User: A glycine, with no side chain to cover it, lies in a strand at the binding site of this target, the laminin G-like domain of mouse basement membrane-specific heparan sulfate proteoglycan core protein.

The target is: TTPSMSGAGSYLALPALTNTHHELRLDVEFKPLEPNGILLFSGGKSGPVEDFVSLAMVGGHLEFRYELGSGLAVLRSHEPLALGRWHRVSAERLNKDGSLRVDGGRPVLRSSPGKSQGLNLHTLLYLGGVEPSVQLSPATNMSAHFHGCVGEVSVNGKRLDLTYSFLGSQGVGQCYDSSPC

The starting minibinder is: GNDDDDEYGVSFAFYLLLLLRSGDITPDEAKALQEAKKKNPEISDATMIAMVEALLERRKAAAAQ

Structure prediction before any mutation:
Amino acid sequence: TTPSMSGAGSYLALPALTNTHHELRLDVEFKPLEPNGILLFSGGKSGPVEDFVSLAMVGGHLEFRYELGSGLAVLRSHEPLALGRWHRVSAERLNKDGSLRVDGGRPVLRSSPGKSQGLNLHTLLYLGGVEPSVQLSPATNMSAHFHGCVGEVSVNGKRLDLTYSFLGSQGVGQCYDSSPC
Amino acid sequence: GNDDDDEYGVSFAFYLLLLLRSGDITPDEAKALQEAKKKNPEISDATMIAMVEALLERRKAAAAQ
């Protein structure tokens, strides 16, 4: 089954990420129907500099962003992603070093600034948007909720169960074209 | 980006790990690239990455024919 996110306040909340201090690998299949929308978010403790990780469609491009405490890393896809088409993104952070690959293409490579190397997350893992009680970090550069389909999602090589393990949802339906065999 | 893009560059070691994990290079190729970097310490990580990216693009173009 493949979640369909309405984009109107929609979100899917999953158990919080663990073991993210030194590395984080995200693999996401998705079909965007609009050029703007937060695809994935997890944040830290509220404060002047808040750790977070995000994937978002921004102006048709995909952006992978993370904050480790000493400045923002922004990795933006080389090209806009076609709407209405399935894409696979691989986003990886090892300490400060980050990479973003869309559809197996040439990676975008960037390291975060400053000396901080650890990612400290406190919120649940959100797909497609956040619940009303959670404030998206302004540093994500995207406040719109994702409109489209979410396929397979893996964290550190482990596939997430989007059907039976979610802890909350709103505006979530089903997409039926996620697996042409 | 910022005014100094070299400050935000990733290490060559991280880059090779990505390529190995994705299957873009073999372990033997990774070893050869590490040796090339070692023999050419004056070449920055960013320059080595750019050179390998260009090589992989040519390899992709040749395979598409």
């Amino acid at each position: 089954t493949t979640p369909s996110m309405s984009g109107a306040g929609s979100y899917l909340a999953l158990p919080a990420l663990t073991n993210t201090h030194h590395e984080l690998r995200l693999d996401v299949e998705f079909k965007p129907l609009e050029p703007n929308g937060i695809l994935l978010f997890s944040g830290g403790k509220s404060g002047p500099v808040e750790d977070f990780v995000s994937l978002a469609m921004v102006g048709g491009h995909l952006e992978f962003r993370y904050e480790l405490g000493s400045g923002l890393a922004v990795l933006r896809s080389h090209e806009p992603l076609a709407l209405g088409r399935w894409h696979r993104v691989s986003a990886e952070r090892l300490n400060k070093d980050g990479s973003l690959r869309v559809d197996g293409g040439r990676p975008v490579l960037r390291s975060s600034p400053g000396k901080s190397q650890g990612l400290n997350l406190h919120t649940l893992l959100y797909l497609g948007g956040v619940e009303p009680s959670v404030q998206l970090s302004p540093a994500t550069n995207m406040s719109a909720h994702f409109h489209g389909c979410v396929g397979e999602v893996s964290v550190n090589g482990k596939r997430l169960d989007l059907t039976y393990s979610f802890l909350g949802s709103q505006g979530v339906g089903q997409c039926y074209d996620s697996s042409p065999c | 980006g910022n005014d100094d893009d070299d400050e935000y560059g990733v290490s060559f070691a991280f880059y090779l790990l990505l390529l190995l994990r994705s299957g873009d290079i073999t372990p033997d190729e990774a070893k050869a690239l590490q040796e090339a970097k070692k023999k050419n310490p004056e070449i920055s990580d960013a320059t080595m990455i750019a050179m390998v990216e260009a090589l992989l693009e040519r390899r992709k173009a040749a395979a598409a024919q």

How do they meet?

Reply: The binder's Phe14 covers that glycine, the target's Gly98, amid strands and loops rich in arginines and acidic residues. All structures and binding changes here are computed, and none is confirmed by measurement. Each step is compared with the baseline, the best design so far.

User: Choose one predicted label for L18A with R21H: beneficial, detrimental or neutral.

Reply: Detrimental. Leu18 rests against the target's Glu92 and Ser99, which alanine hardly reaches. His21 hydrogen-bonds to the target's Arg25 and Glu92 but loses arginine's salt bridge to Glu92. Either loss could be responsible.

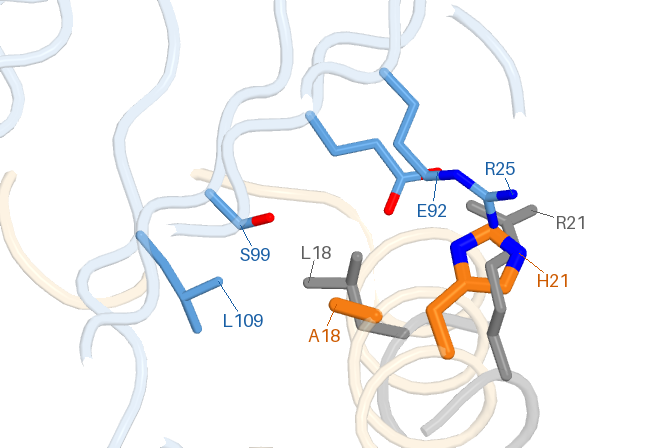
R21H and L18A near the target's Arg25, Glu92 and Ser99, with old side chains gray, new ones orange and target residues blue. The close-ups each come from a single predicted structure, whose polar contacts are dashed; the discussion ignores those that don't recur across predictions.

User: Assume F14H and E53W are introduced. Is binding predicted to drop?

Reply: Yes, sharply, and no reliable binding arrangement emerges. Phe14 lies across the target's Glu92, Leu94, Asp97, Gly98 and Ser99, while Glu53 leans on its Arg106. A smaller, polar ring may suit that patch poorly, but the bulky Trp53 could also be to blame.

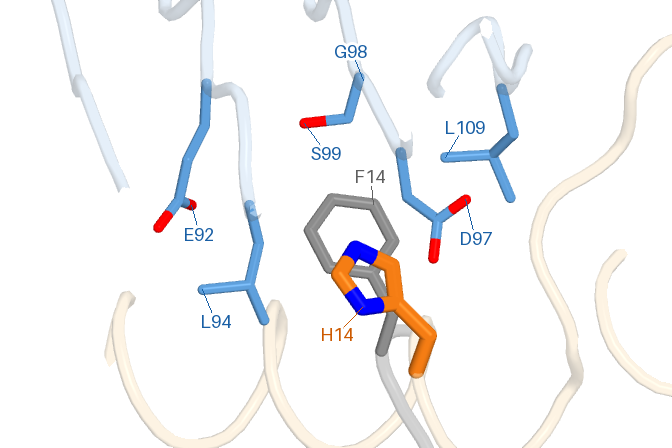
F14H with the target's Glu92, Leu94, Asp97, Gly98 and Ser99.

User: True or false: with F14W, predicted binding falls below the baseline's.

Reply: True. Tryptophan covers the same patch, but the binder's Tyr8 loses its packing on the target's Arg110 and its backbone hydrogen bond to Ser111. The binder's Ser11 also loses a hydrogen bond to Asp97. The larger ring probably nudges that stretch out of place.

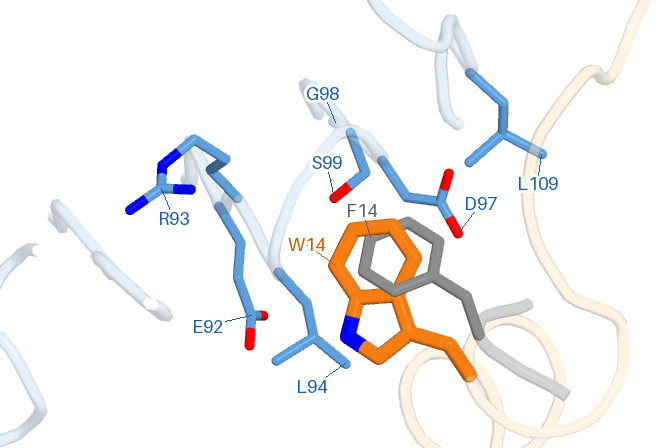
F14W with the target's Glu92, Leu94, Asp97, Gly98 and Ser99.

User: Which predicted label fits G1S with D24F?

Reply: Detrimental. Position 1 has no lasting target contact either way. Asp24 forms a salt bridge with the target's Arg101, which phenylalanine only grazes, so losing this charge pair is the likelier cause.

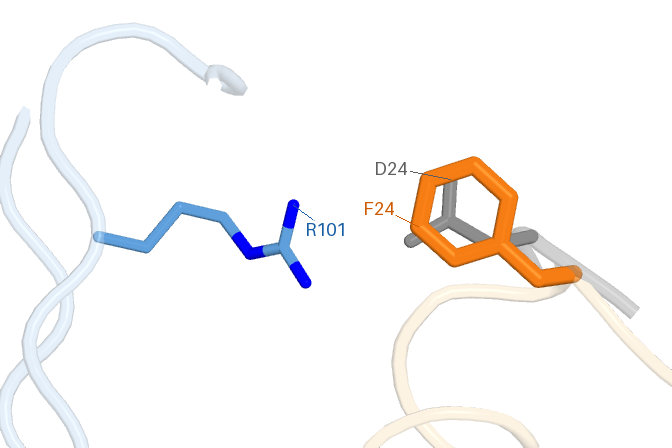
D24F with the target's Arg101.

User: Suppose Y8K goes in. Is binding predicted to drop?

Reply: No, it's predicted to stay about level. Tyr8 lies against the target's Arg110 and Pro113 and bonds to the Ser111 backbone, whereas lysine merely brushes Ser111. The contacts don't explain why this costs so little.

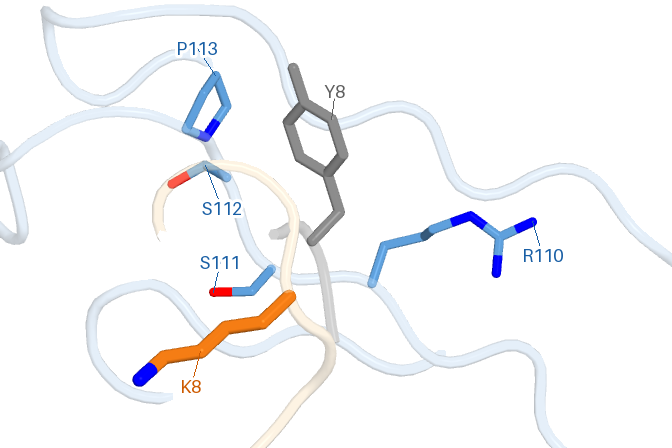
Y8K with the target's Arg110, Ser111 and Pro113.

User: True or false: L19E weakens predicted binding.

Reply: False; it improves. Leu19 has no steady partner, but glutamate forms a salt bridge with the target's Arg101. That pairing of opposite charges apparently outweighs the loss of the hydrogen bond from the binder's Ser22 to Arg101. L19E joins the baseline.

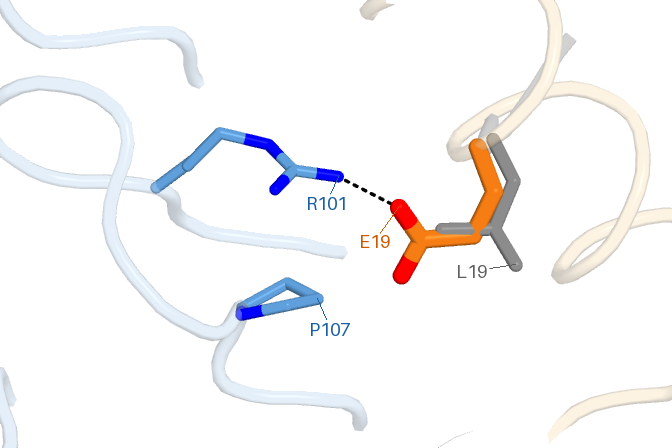
L19E with the target's Arg101 and Pro107.

User: How would you label the prediction for L17E with S22A?

Reply: Beneficial, and both carry forward. Leu17 skims the target's Glu92, while Glu17 has no steady contact. Position 22 only grazes the target's Arg101 before and after. Alanine may favor the helix, but the contacts don't account for the gain.

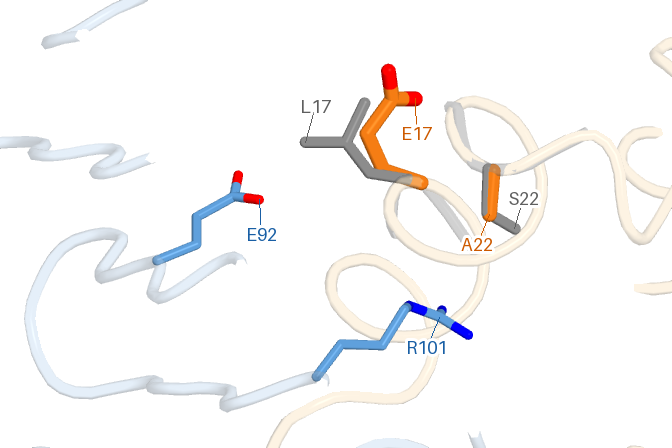
S22A and L17E with the target's Glu92 and Arg101.

User: With R21H and I49R, is binding predicted to drop?

Reply: Yes, by a lot. His21 hydrogen-bonds to the target's Arg25 but gives up the Glu92 salt bridge. Position 49 hardly meets the target's Leu109 in either form, and the binder's Tyr8 loses its hold on Ser111 and Pro113. Both R21H designs lose that bridge, suggesting it matters, though neither isolates the edit.

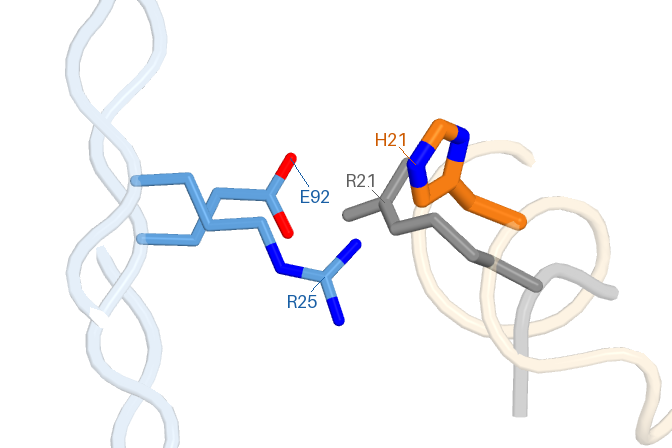
R21H with the target's Arg25 and Glu92.

User: True or false: S11K with E53Q lowers predicted binding.

Reply: False; it stays about the same. Lys11 loses serine's side-chain hydrogen bond to the target's Asp97 but keeps the backbone one, which may be enough. Gln53 trades packing on the target's Arg106 for glancing contact with Arg106, Pro107 and Leu109. The baseline stands.

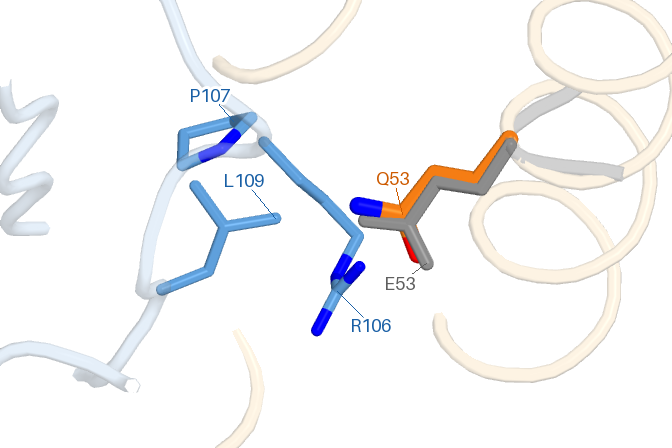
E53Q with the target's Arg106, Pro107 and Leu109.

User: Pick a predicted label for Y8Q with V10G.

Reply: Strongly detrimental. Val10 nestles against the target's Asp97, Leu109 and Arg110, while glycine barely reaches Leu109. Gln8 loses tyrosine's packing and backbone bond. The binder shifts, gaining contacts around the target's Pro107 and Leu109 but losing Ser11's bonds to Asp97. Since Y8K is tolerated, I suspect the small, flexible glycine, though V10G isn't tested alone.

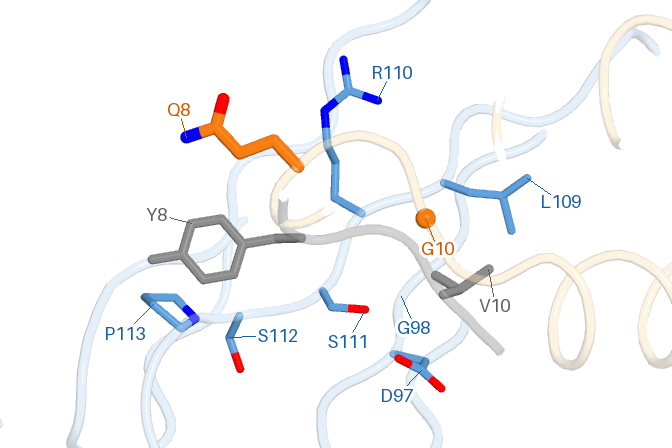
Y8Q and V10G with the target's Asp97, Leu109, Arg110, Ser111 and Pro113.

User: Assume L18I and D24N are introduced. Is binding predicted to drop?

Reply: No, it's predicted to rise, and both enter the baseline. Ile18 keeps leucine's contact with the target's Ser99 and adds Pro107, a good partner for a nonpolar branch. Asn24 gives up the Arg101 salt bridge, perhaps affordable now that the binder's Glu19 supplies one. Neither edit can claim the gain alone.

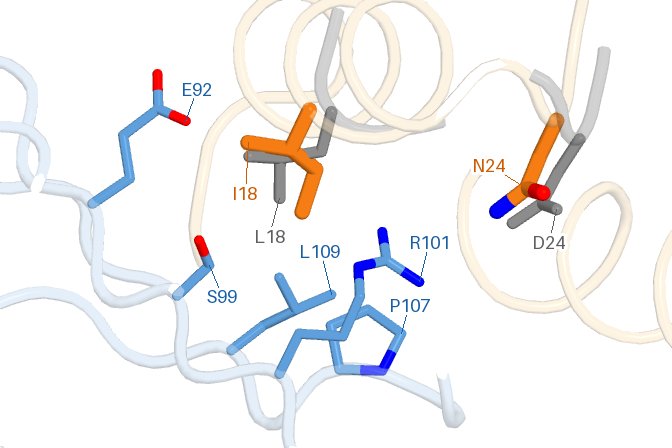
L18I and D24N with the target's Ser99, Arg101 and Pro107.

User: True or false: E57D reduces predicted binding.

Reply: False; it's essentially unchanged. The side chain shortens but keeps its charge, and neither version has a steady target contact.

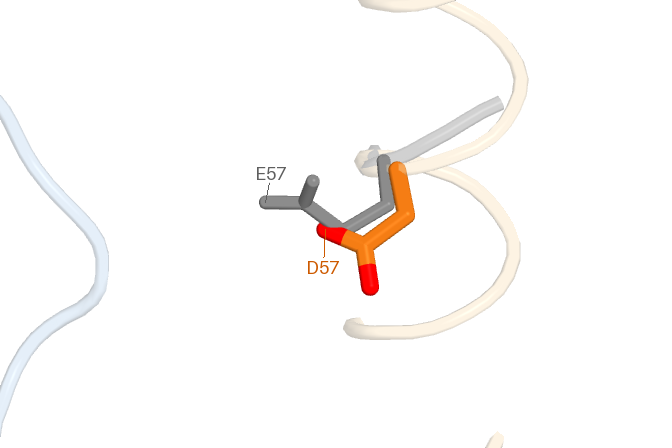
E57D, with no target residue close enough to draw.

User: What is the predicted label for E7Q with I18N?

Reply: Strongly detrimental. Glu7 skims the target from Ser111 to Gly114, and Gln7 only at Ser111. Asn18 replaces packing on the target's Ser99 and Pro107 with hydrogen bonds to Glu92, Ser99 and Arg101. Such bonds compete with water and may not repay the lost nonpolar contact, though E7Q could contribute.

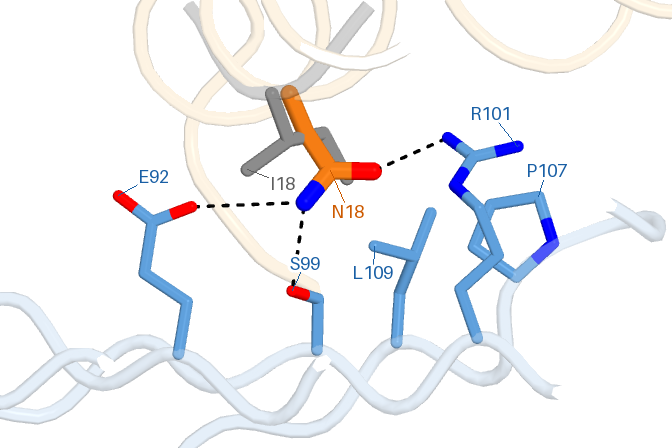
I18N with the target's Glu92, Ser99, Arg101 and Pro107.

User: Given D6E and E53Q, is binding predicted to drop?

Reply: No, it's predicted to hold roughly steady. Position 6 stays without a regular partner, and position 53 now only brushes the target's Arg106 and Leu109, charged or not.

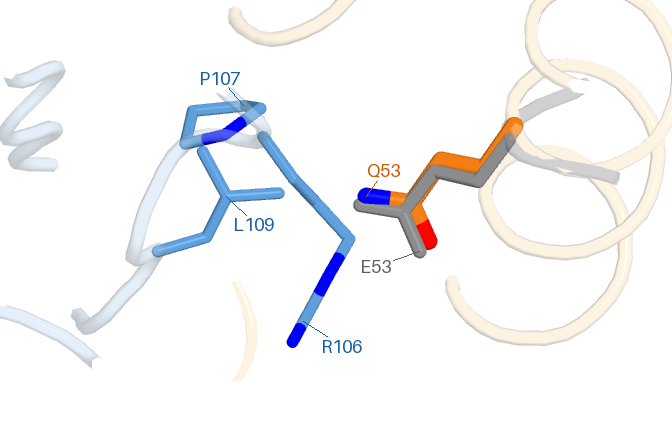
E53Q with the target's Arg106, Pro107 and Leu109.

User: True or false: on this baseline, S11K with E53Q weakens predicted binding.

Reply: False; again it's about level. Lys11 retains just the backbone bond to the target's Asp97, and Gln53 adds only a light touch on its Pro107.

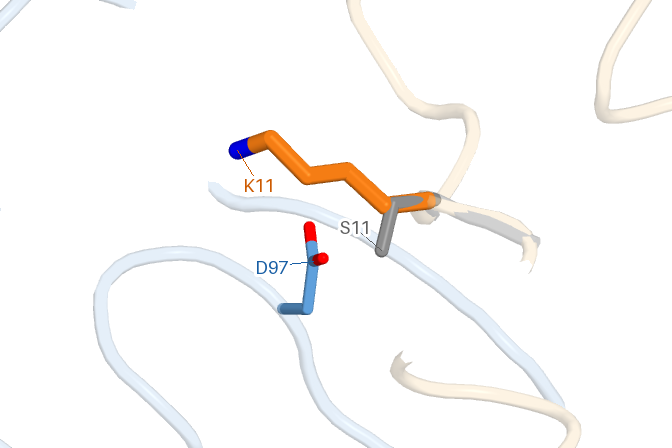
S11K with the target's Asp97.

User: Choose a predicted label for D6E with L20V.

Reply: Neutral. Both edits preserve the side chain's character, and neither position steadily engages the target before or after.

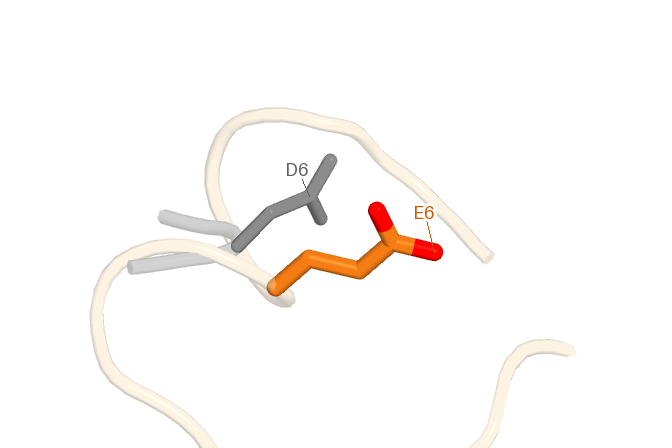
D6E, with no target residue near enough to show.

User: Which design is best overall?

Reply: The one carrying L17E, L18I, L19E, S22A and D24N. It is predicted to bind far better than the start, with a confidently modelled interface.

Its sequence is: GNDDDDEYGVSFAFYLEIELRAGNITPDEAKALQEAKKKNPEISDATMIAMVEALLERRKAAAAQ

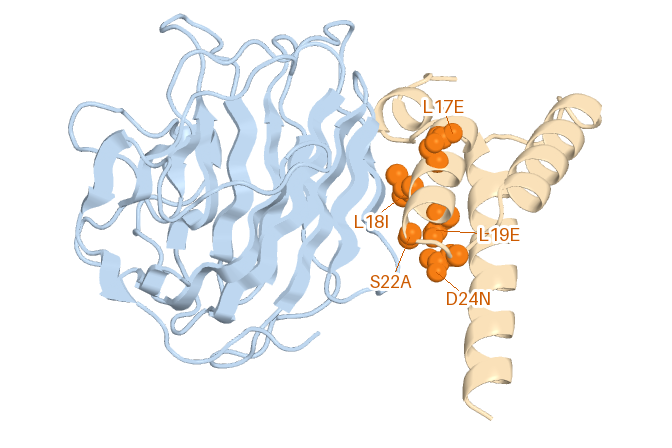
The final complex, with the target pale blue, the binder pale orange and side chains that differ from the start as orange spheres.

User: What does this target want from a binder?

Reply: The predictions favor phenylalanine at binder position 14, over the target's Gly98 and Leu94, with nonpolar support around it: Val10 and Tyr15 against Leu109, and Ile18 against Ser99 and Pro107. They favor opposite charges alongside, with the binder's Glu19 meeting Arg101 and its Arg21 meeting Glu92. Binder positions 8 and 11 make backbone bonds to Ser111 and Asp97, yet each tolerates lysine.

They disfavor the larger tryptophan at 14. Less certainly, because these edits come in pairs, they disfavor histidine at 14 or 21, glycine at 10, alanine or asparagine at 18, and leaving the target's Arg101 without an acidic partner.